# Shaping an antibody Fv against a YjzC family protein

Proline is the signature residue of this site on a bacterial YjzC family protein, recurring through the loops that face the antibody.

Target sequence: MGKAKAPTYKPGQKAPVSGQYAVVDSKGGKTGTEVTVTKGETLPPTPKSGQGFVLVDKTKHKSDE

Starting Fv: VH: QVQLVQSGAEVKKPGASVKVSCKASGYTPNNLVINWVRQATGQGLEWMGWIILIVDYMGYAQKFQGRVTMTRNTSISTAYMELSSLRSEDTAVYYCARLVFQGTSGYLDYWGQGTTVTVSS VL: QSVLTQPPSVSAAPGQKVTISCSGSSSNIGSNDVSWYQQLPGTAPKLLIYDNNKRPSGIPDRFSGSKSGTSATLGITGLQTGDEADYYCGTLPDYYTGSIVFGGGTKLTVL

Predicted starting complex, target first:
Amino acid sequence: MGKAKAPTYKPGQKAPVSGQYAVVDSKGGKTGTEVTVTKGETLPPTPKSGQGFVLVDKTKHKSDE
Amino acid sequence: QVQLVQSGAEVKKPGASVKVSCKASGYTPNNLVINWVRQATGQGLEWMGWIILIVDYMGYAQKFQGRVTMTRNTSISTAYMELSSLRSEDTAVYYCARLVFQGTSGYLDYWGQGTTVTVSS
Amino acid sequence: QSVLTQPPSVSAAPGQKVTISCSGSSSNIGSNDVSWYQQLPGTAPKLLIYDNNKRPSGIPDRFSGSKSGTSATLGITGLQTGDEADYYCGTLPDYYTGSIVFGGGTKLTVL
């Protein structure tokens, strides 16, 4: 059984789901920083070029429906 | 709309540190991103870095890595920029400004009034 | 030397028009939107144009912006003595970091 790769979201993109997003390096390695973003809000800039965001904890919100 | 009000002018000796504040008032959205930009007399604008006001999350220009620290006090909507090991070439006006950032768009729409820092022996 | 190149100065008489160029590369202006800032003497910079050609509220339509390829242009018509200032272009240097790179600035003199 293979696992689907979690998508990496870009800085400046609208968050598709409310939750905790881990900041990841260009190779997908977690940097140890997480940010909380609400669905439809803009993902912030990253400290280094090539970084992005991976959803790591989906928030249980009714508004996400 | 946002207003950014900065702390007053500072005179420092070489080797000292300076900490400039930037208080945001008016409507402050979640994920407010404050940038710091400096300008030496008769010179252009130099980007120093950004900090998000409500999260301890910042990015620094490589030139200032190791000398700059950006912090915040969310309860009073204030960002801080501290520059250490001051030299005469750090004499400048220091501005804070709000970043608008979405997709390919990035610009500084509201600016503080500036804080003059003079480094002299 | 700035990543974005502007002429150091331009001048024209009151009532005339000027353009100020800003040259970059495919990774900055070629990929990202351009902003322009006016700095009147002794004051903080003020946003004049954003997203290549849009004006914030309160900026008169005699100020205009455009972008083509890796270059951007600020246009000012009906010059007034109060337009005498330094003008800076700015853009993102890459897609991810939210940093702003600025041009070296252009001093506008209204003679």

All structures and effects described here come from computation, and none was measured in an experiment. Numbering runs sequentially along each chain. Binder residues are marked VH or VL, and unmarked residues belong to the target. Each variant is built on and compared with the reference, the best design so far.

## CDR-L3 and the edge of CDR-H2

VL Gly98 grazes target Pro45. What does VL G98L do?

Result: It is expected to hurt, and the starting design remains the reference. The complex cannot be modelled reliably, so crowding by the leucine is only a possible explanation.

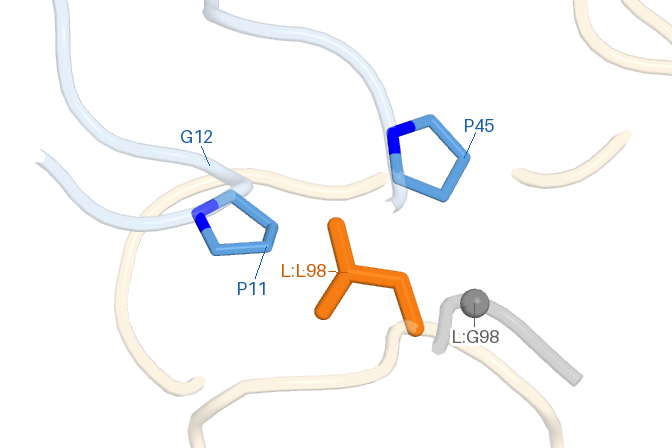
VL G98L is shown near target Pro11, Gly12 and Pro45, with the old side chain gray, the new one orange and target residues blue. These views use one predicted model apiece and draw its polar contacts as dashes; the text follows the consensus of the predictions, so the two can differ.

VH Met58 makes only glancing contact with Pro47. How does VH M58T fare?

Result: Predicted binding is about the same, and methionine stays. Threonine keeps the faint contact, while neighbouring VH Tyr57 loses its contact with Pro44 and its hydrogen bond to the Pro45 backbone at little apparent cost.

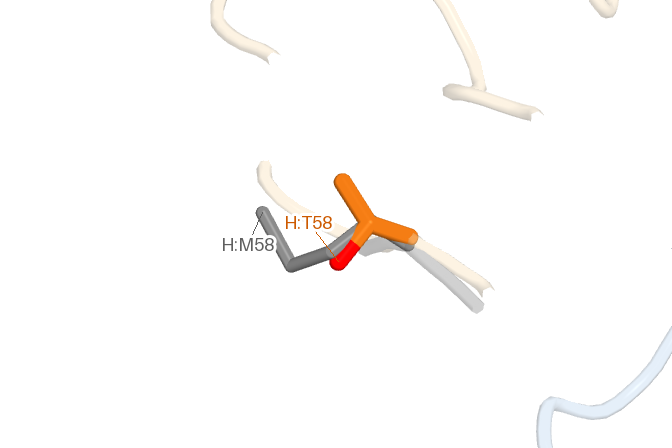
VH M58T is shown with no target residue close enough to draw.

## The CDR3 aromatics and CDR-L1

VH Phe101 rests against Pro11, Gly12, Pro44 and Pro45. VL Tyr96 lies against Lys10 and Pro11 and hydrogen-bonds to Thr46 through its backbone. What follows from VH F101R + VL Y96P?

Result: The pair is predicted to impair binding and is dropped. No dependable arrangement of the complex emerges. Arginine may suit the nonpolar proline rings poorly, and proline may distort CDR-L3, but the two effects cannot be separated.

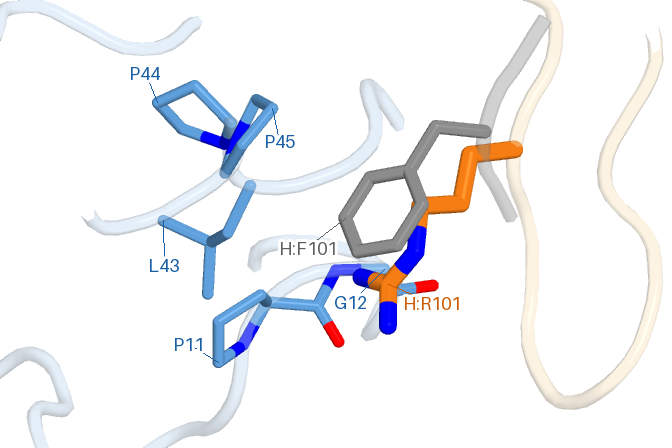
VH F101R is shown with target Pro11, Gly12, Leu43, Pro44 and Pro45.

VL Asn28, in CDR-L1, has no consistent contact with the target. What is the effect of VL N28L?

Result: It is expected to make little difference and is not kept. Leucine also stays off the target, which probably explains this. Elsewhere, VH Asn31 settles against Glu41 and VL Tyr96 leaves Lys10.

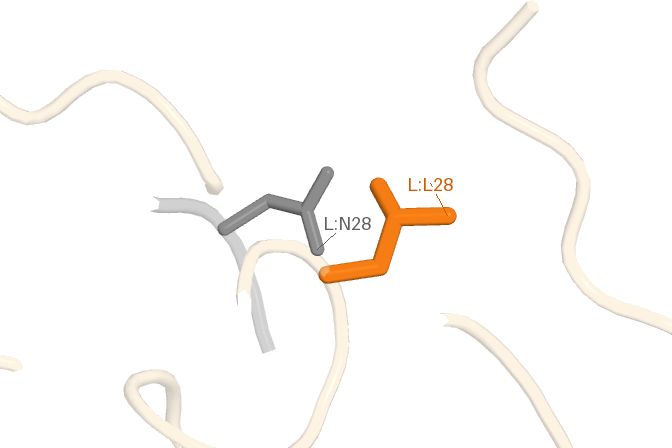
VL N28L is shown with no target residue within drawing range.

## The VH loops around Glu41 and Pro44

VH Asn31 brushes Glu41 and Thr42, and VH Gln102 brushes Gly12, Lys14 and Thr42. How does VH N31H + Q102G compare?

Result: This variant is predicted to improve binding and becomes the reference. VH His31 sits more firmly against Glu41, VH Gly102 still skims Gly12 and Thr42, and VL Tyr96 loses Lys10. The histidine ring may offer more surface, or glycine may relax CDR-H3, but neither can be credited alone.

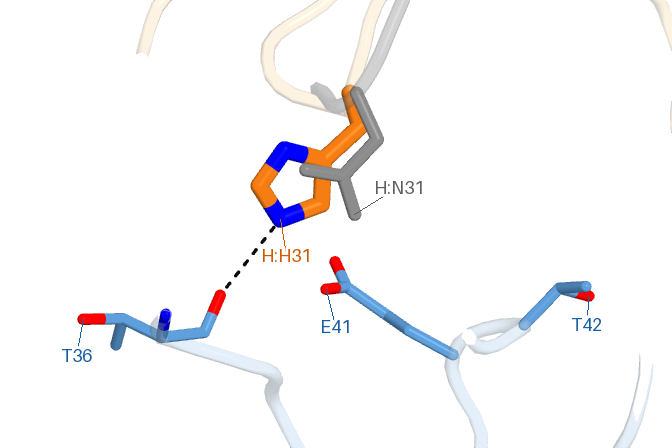
VH N31H is shown with target Thr36, Glu41 and Thr42.

VH Tyr57 spreads over Val23, Thr33, Val35, Pro44, Pro45 and Pro47 and hydrogen-bonds to the Pro45 backbone. VH Phe101 covers Pro11, Gly12, Pro44 and Pro45. What happens with VH Y57N + F101E?

Result: The pair is expected to hurt greatly and is discarded. The antibody can no longer be placed with certainty. Putting polar or charged groups where two rings covered largely nonpolar surface is a likely cause, though each replacement's share is unknown.

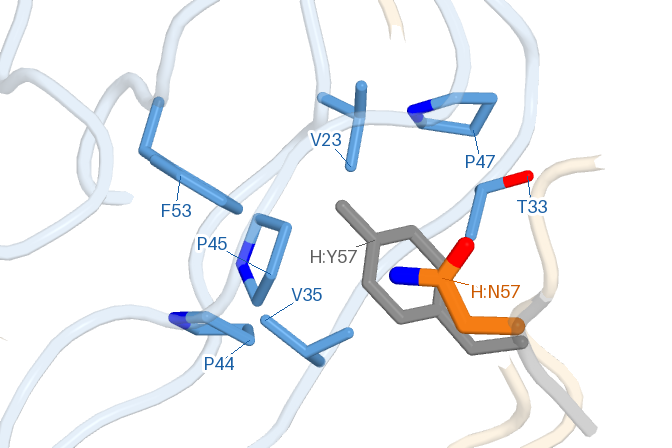
VH Y57N, with the variant laid onto the earlier design's pose, is shown among target Val23, Thr33, Val35, Pro44, Pro45, Pro47 and Phe53.

VH Gly102 lightly contacts Gly12 and Thr42. What does VH G102Y bring?

Result: It is predicted to impair binding, so glycine stays. Tyrosine makes the same marginal contacts, while VH Asn30 gains contact and a hydrogen bond with Glu41. These contacts do not explain the decline.

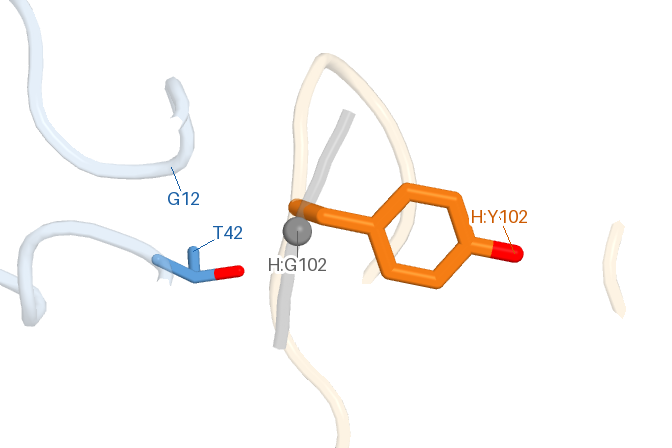
VH G102Y is shown beside target Gly12 and Thr42.

VH Tyr57 still spans Val23, Thr33, Val35, Pro44, Pro45 and Pro47, with its hydrogen bond to Pro45. How does VH Y57M fare?

Result: It is expected to help, and this variant is the new reference. Methionine touches only Thr33, Pro44 and Pro47 and lacks the hydrogen bond, but VH Val55 now reaches Val35 and VH Asn30 meets Glu41. A slimmer, flexible nonpolar side chain may let the surrounding loops fit more closely.

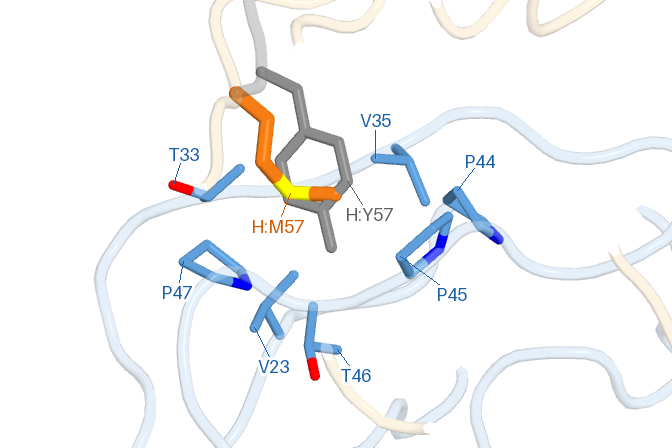
VH Y57M is shown with target Val23, Thr33, Val35 and the stretch from Pro44 to Pro47.

## CDR-H1 and the flank of CDR-H2

In the reference, VH Asn30 touches Glu41 and can hydrogen-bond to it. What is the effect of VH N30K?

Result: No clear change in binding is predicted, and asparagine is retained. Lysine lies against Thr36 instead of forming a salt bridge with Glu41, so one modest contact may simply stand in for another.

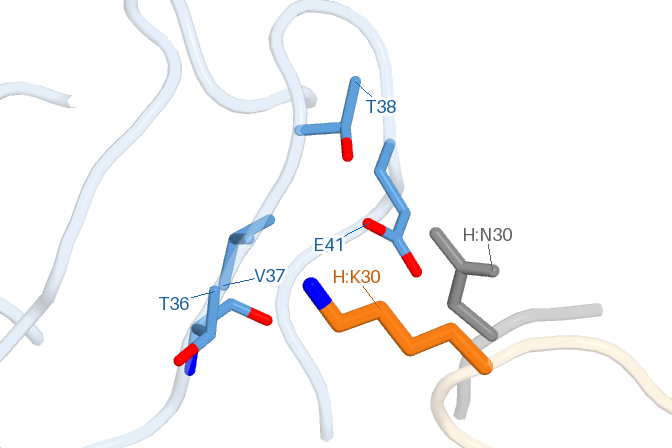
VH N30K is shown with target Thr36, Val37, Thr38 and Glu41.

VH His31 now hydrogen-bonds to the backbone of Thr36. What does VH H31L do?

Result: The replacement is predicted to improve binding and is carried into the reference. Leucine gives up the hydrogen bond and nestles against Val37 and Pro44, while VH Met57 loses Pro44. Covering these nonpolar side chains is plausibly worth more than a polar bond that must compete with water.

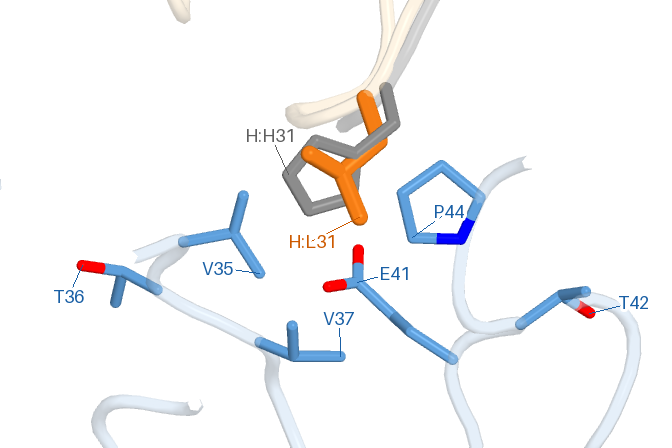
VH H31L is shown with target Val35, Thr36, Val37, Glu41, Thr42 and Pro44.

VH Met58 still just reaches Pro47. How does VH M58P compare?

Result: It is expected to be roughly neutral and is not adopted. Proline keeps the slight contact, and VH Val33 gains one with Pro45. Since threonine is also tolerated, this side chain probably contributes little to the interface.

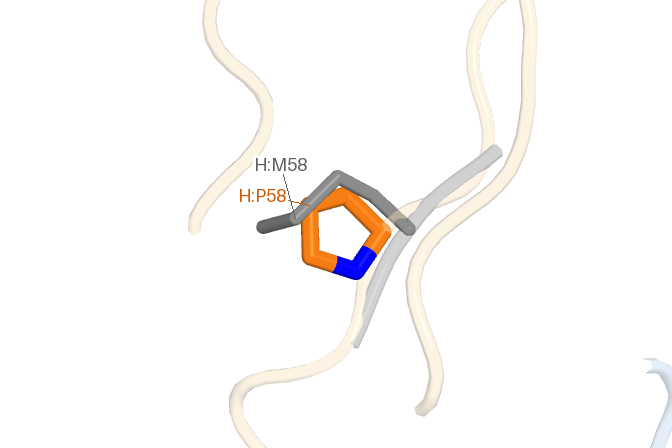
VH M58P is shown with no target residue near enough to draw.

## The surface from Pro11 to Pro45

VH Phe101 bridges Pro11 and Gly12 on one side and Pro44 and Pro45 on the other. VL Tyr96 contacts Lys10 and Pro11 and shares a backbone hydrogen bond with Thr46. What follows from VH F101I + VL Y96R?

Result: Together they are expected to hurt, and the reference stands. Isoleucine misses Pro44 but keeps the other contacts. Arginine keeps Pro11 and the Thr46 bond but brings its positive charge close to Lys10. VH Gly103 also loses its backbone hydrogen bond with Gly12. Reduced coverage, repulsion or that lost bond could each outweigh the new links from VH Asn30 to Glu41 and VH Val33 to Pro45.

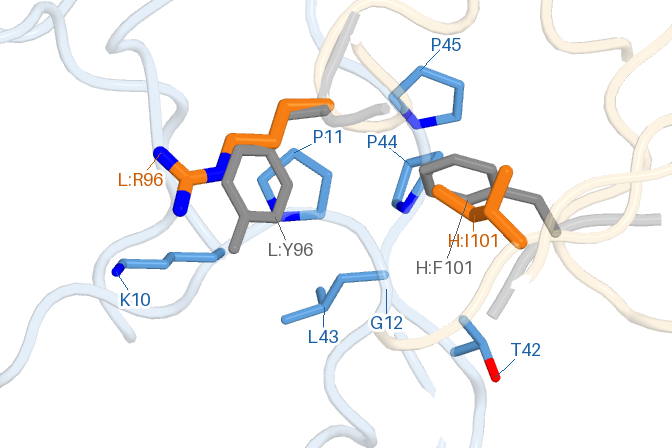
VH F101I + VL Y96R is shown with target Lys10 to Gly12 and Thr42 to Pro45.

VH Ile52 presses on Pro44, while VL Tyr96 engages Lys10, Pro11 and the Thr46 backbone. What happens with VH I52M + VL Y96F?

Result: Although both replacements are conservative, they are predicted to impair binding severely and are dropped. Methionine still meets Pro44, but phenylalanine retains only Pro11. New contacts from VH Val33 to Pro45 and VH Met57 to Pro44 do not compensate. The tyrosine hydroxyl may help position CDR-L3, or the branched shape of isoleucine may matter.

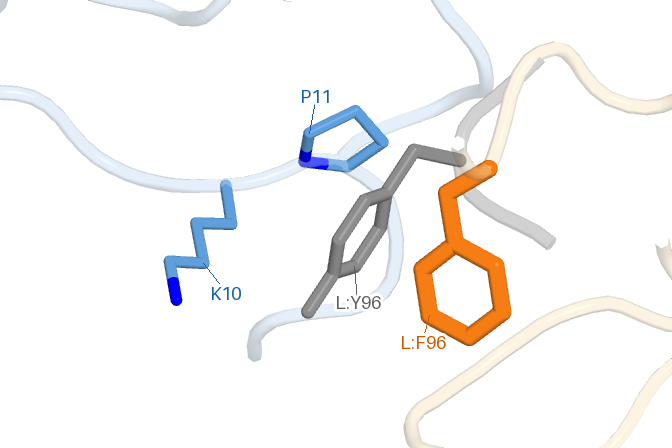
VL Y96F is shown with target Lys10 and Pro11.

VH Asp56 has no lasting target contact, whereas VL Tyr96 meets Lys10, Pro11 and Thr46. How does VH D56Y + VL Y96L fare?

Result: This variant is expected to hurt badly and is set aside. Neither new residue holds a contact with the target, though VH Val33 again gains Pro45 and VH Met57 gains Pro44. Losing the interactions of VL Tyr96 is the likelier cause, but an effect of VH D56Y cannot be excluded.

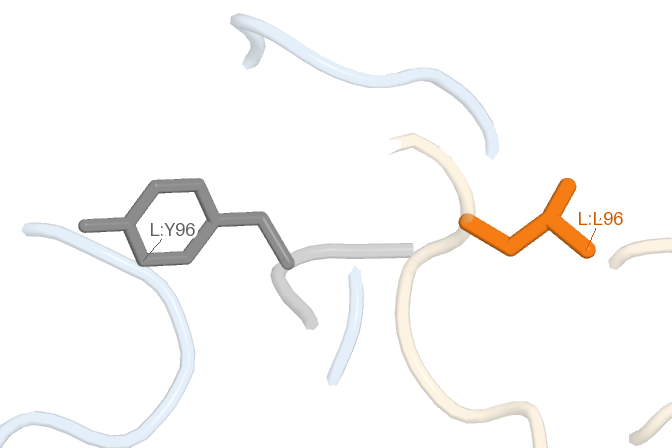
VL Y96L is shown with the old binder laid onto the new pose and no target residue close enough to draw.

VH Gly103 forms a backbone hydrogen bond with Gly12, and VL Gly98 grazes Pro45. What does VH G103N + VL G98I do?

Result: The pair is predicted to impair binding sharply, so both glycines stay. Asparagine only brushes Gly12, without the hydrogen bond. Isoleucine and VH Val33 lie against Pro45, VH Met57 gains Val23, and VL Tyr95 gains Lys10. The decline despite these additions suggests that one or both loops need the small size or backbone freedom of glycine.

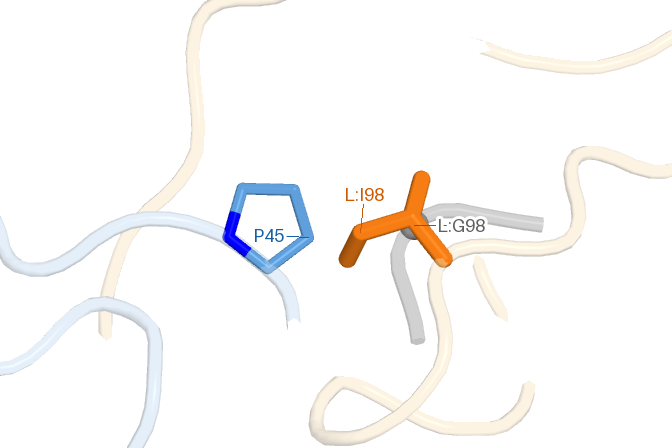
VL G98I is shown beside target Pro45.

VH Ile52 rests on the ring of Pro44. What is the effect of VH I52H?

Result: It is expected to hurt greatly, and isoleucine is kept. Histidine still contacts Pro44, but VH Leu31 loses Pro44, VH Trp50 loses Pro47, and VH Gly103 loses its bond to Gly12. In exchange, VH Val33 meets Pro45, VL Asp94 hydrogen-bonds to Ser49, and the VL Tyr96 backbone adds a bond to Thr46. The flat, polar ring probably shifts how the Fv sits on the target.

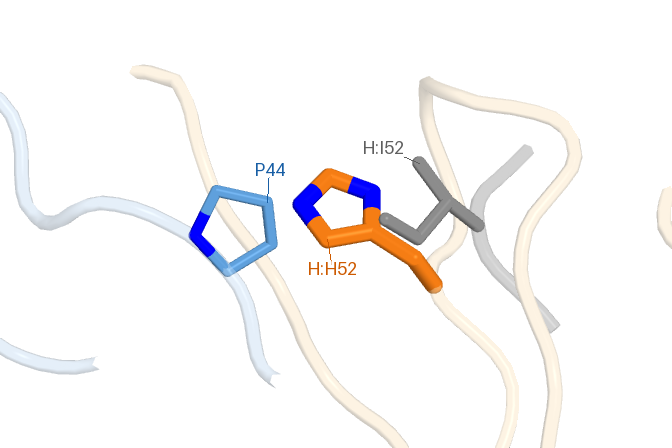
VH I52H is shown beside target Pro44.

## The whole interface

The best design carries VH N31L + Y57M + Q102G relative to the start. It is predicted to bind far better, and its interface is modelled with confidence.

Best design: VH: QVQLVQSGAEVKKPGASVKVSCKASGYTPNLLVINWVRQATGQGLEWMGWIILIVDMMGYAQKFQGRVTMTRNTSISTAYMELSSLRSEDTAVYYCARLVFGGTSGYLDYWGQGTTVTVSS VL: QSVLTQPPSVSAAPGQKVTISCSGSSSNIGSNDVSWYQQLPGTAPKLLIYDNNKRPSGIPDRFSGSKSGTSATLGITGLQTGDEADYYCGTLPDYYTGSIVFGGGTKLTVL

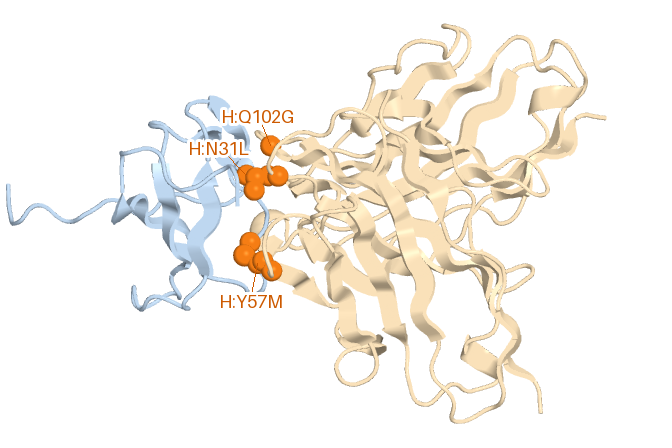
The whole final complex is shown with the target pale blue, the binder pale orange and the side chains that differ from the start as orange spheres.

The predictions favor nonpolar cover for the target's prolines. Aliphatic side chains suit one part of the site: VH Leu31 on Val37 and Pro44, VH Ile52 on Pro44, and flexible VH Met57 on Pro47. Aromatics appear to suit the Pro11 side, with VH Phe101 reaching across to Pro44 and Pro45 and VL Tyr96 meeting Lys10 and Thr46, although both are replaced only in paired edits. VH Trp50 on Pro45 to Pro47, VH Val55 on Val35, and VL Thr97 on Lys48 and Ser49 extend the interface but are not varied.

The predictions also favor glycine at VH 102, VH 103 and VL 98, with the backbone hydrogen bonds to Gly12 and Thr46 intact. VH 30, VH 58 and VL 28 tolerate the replacements tried. The changes to avoid appear to be polar or charged side chains over the prolines, positive charge beside Lys10, and added bulk at those glycines, even when it brings extra contacts.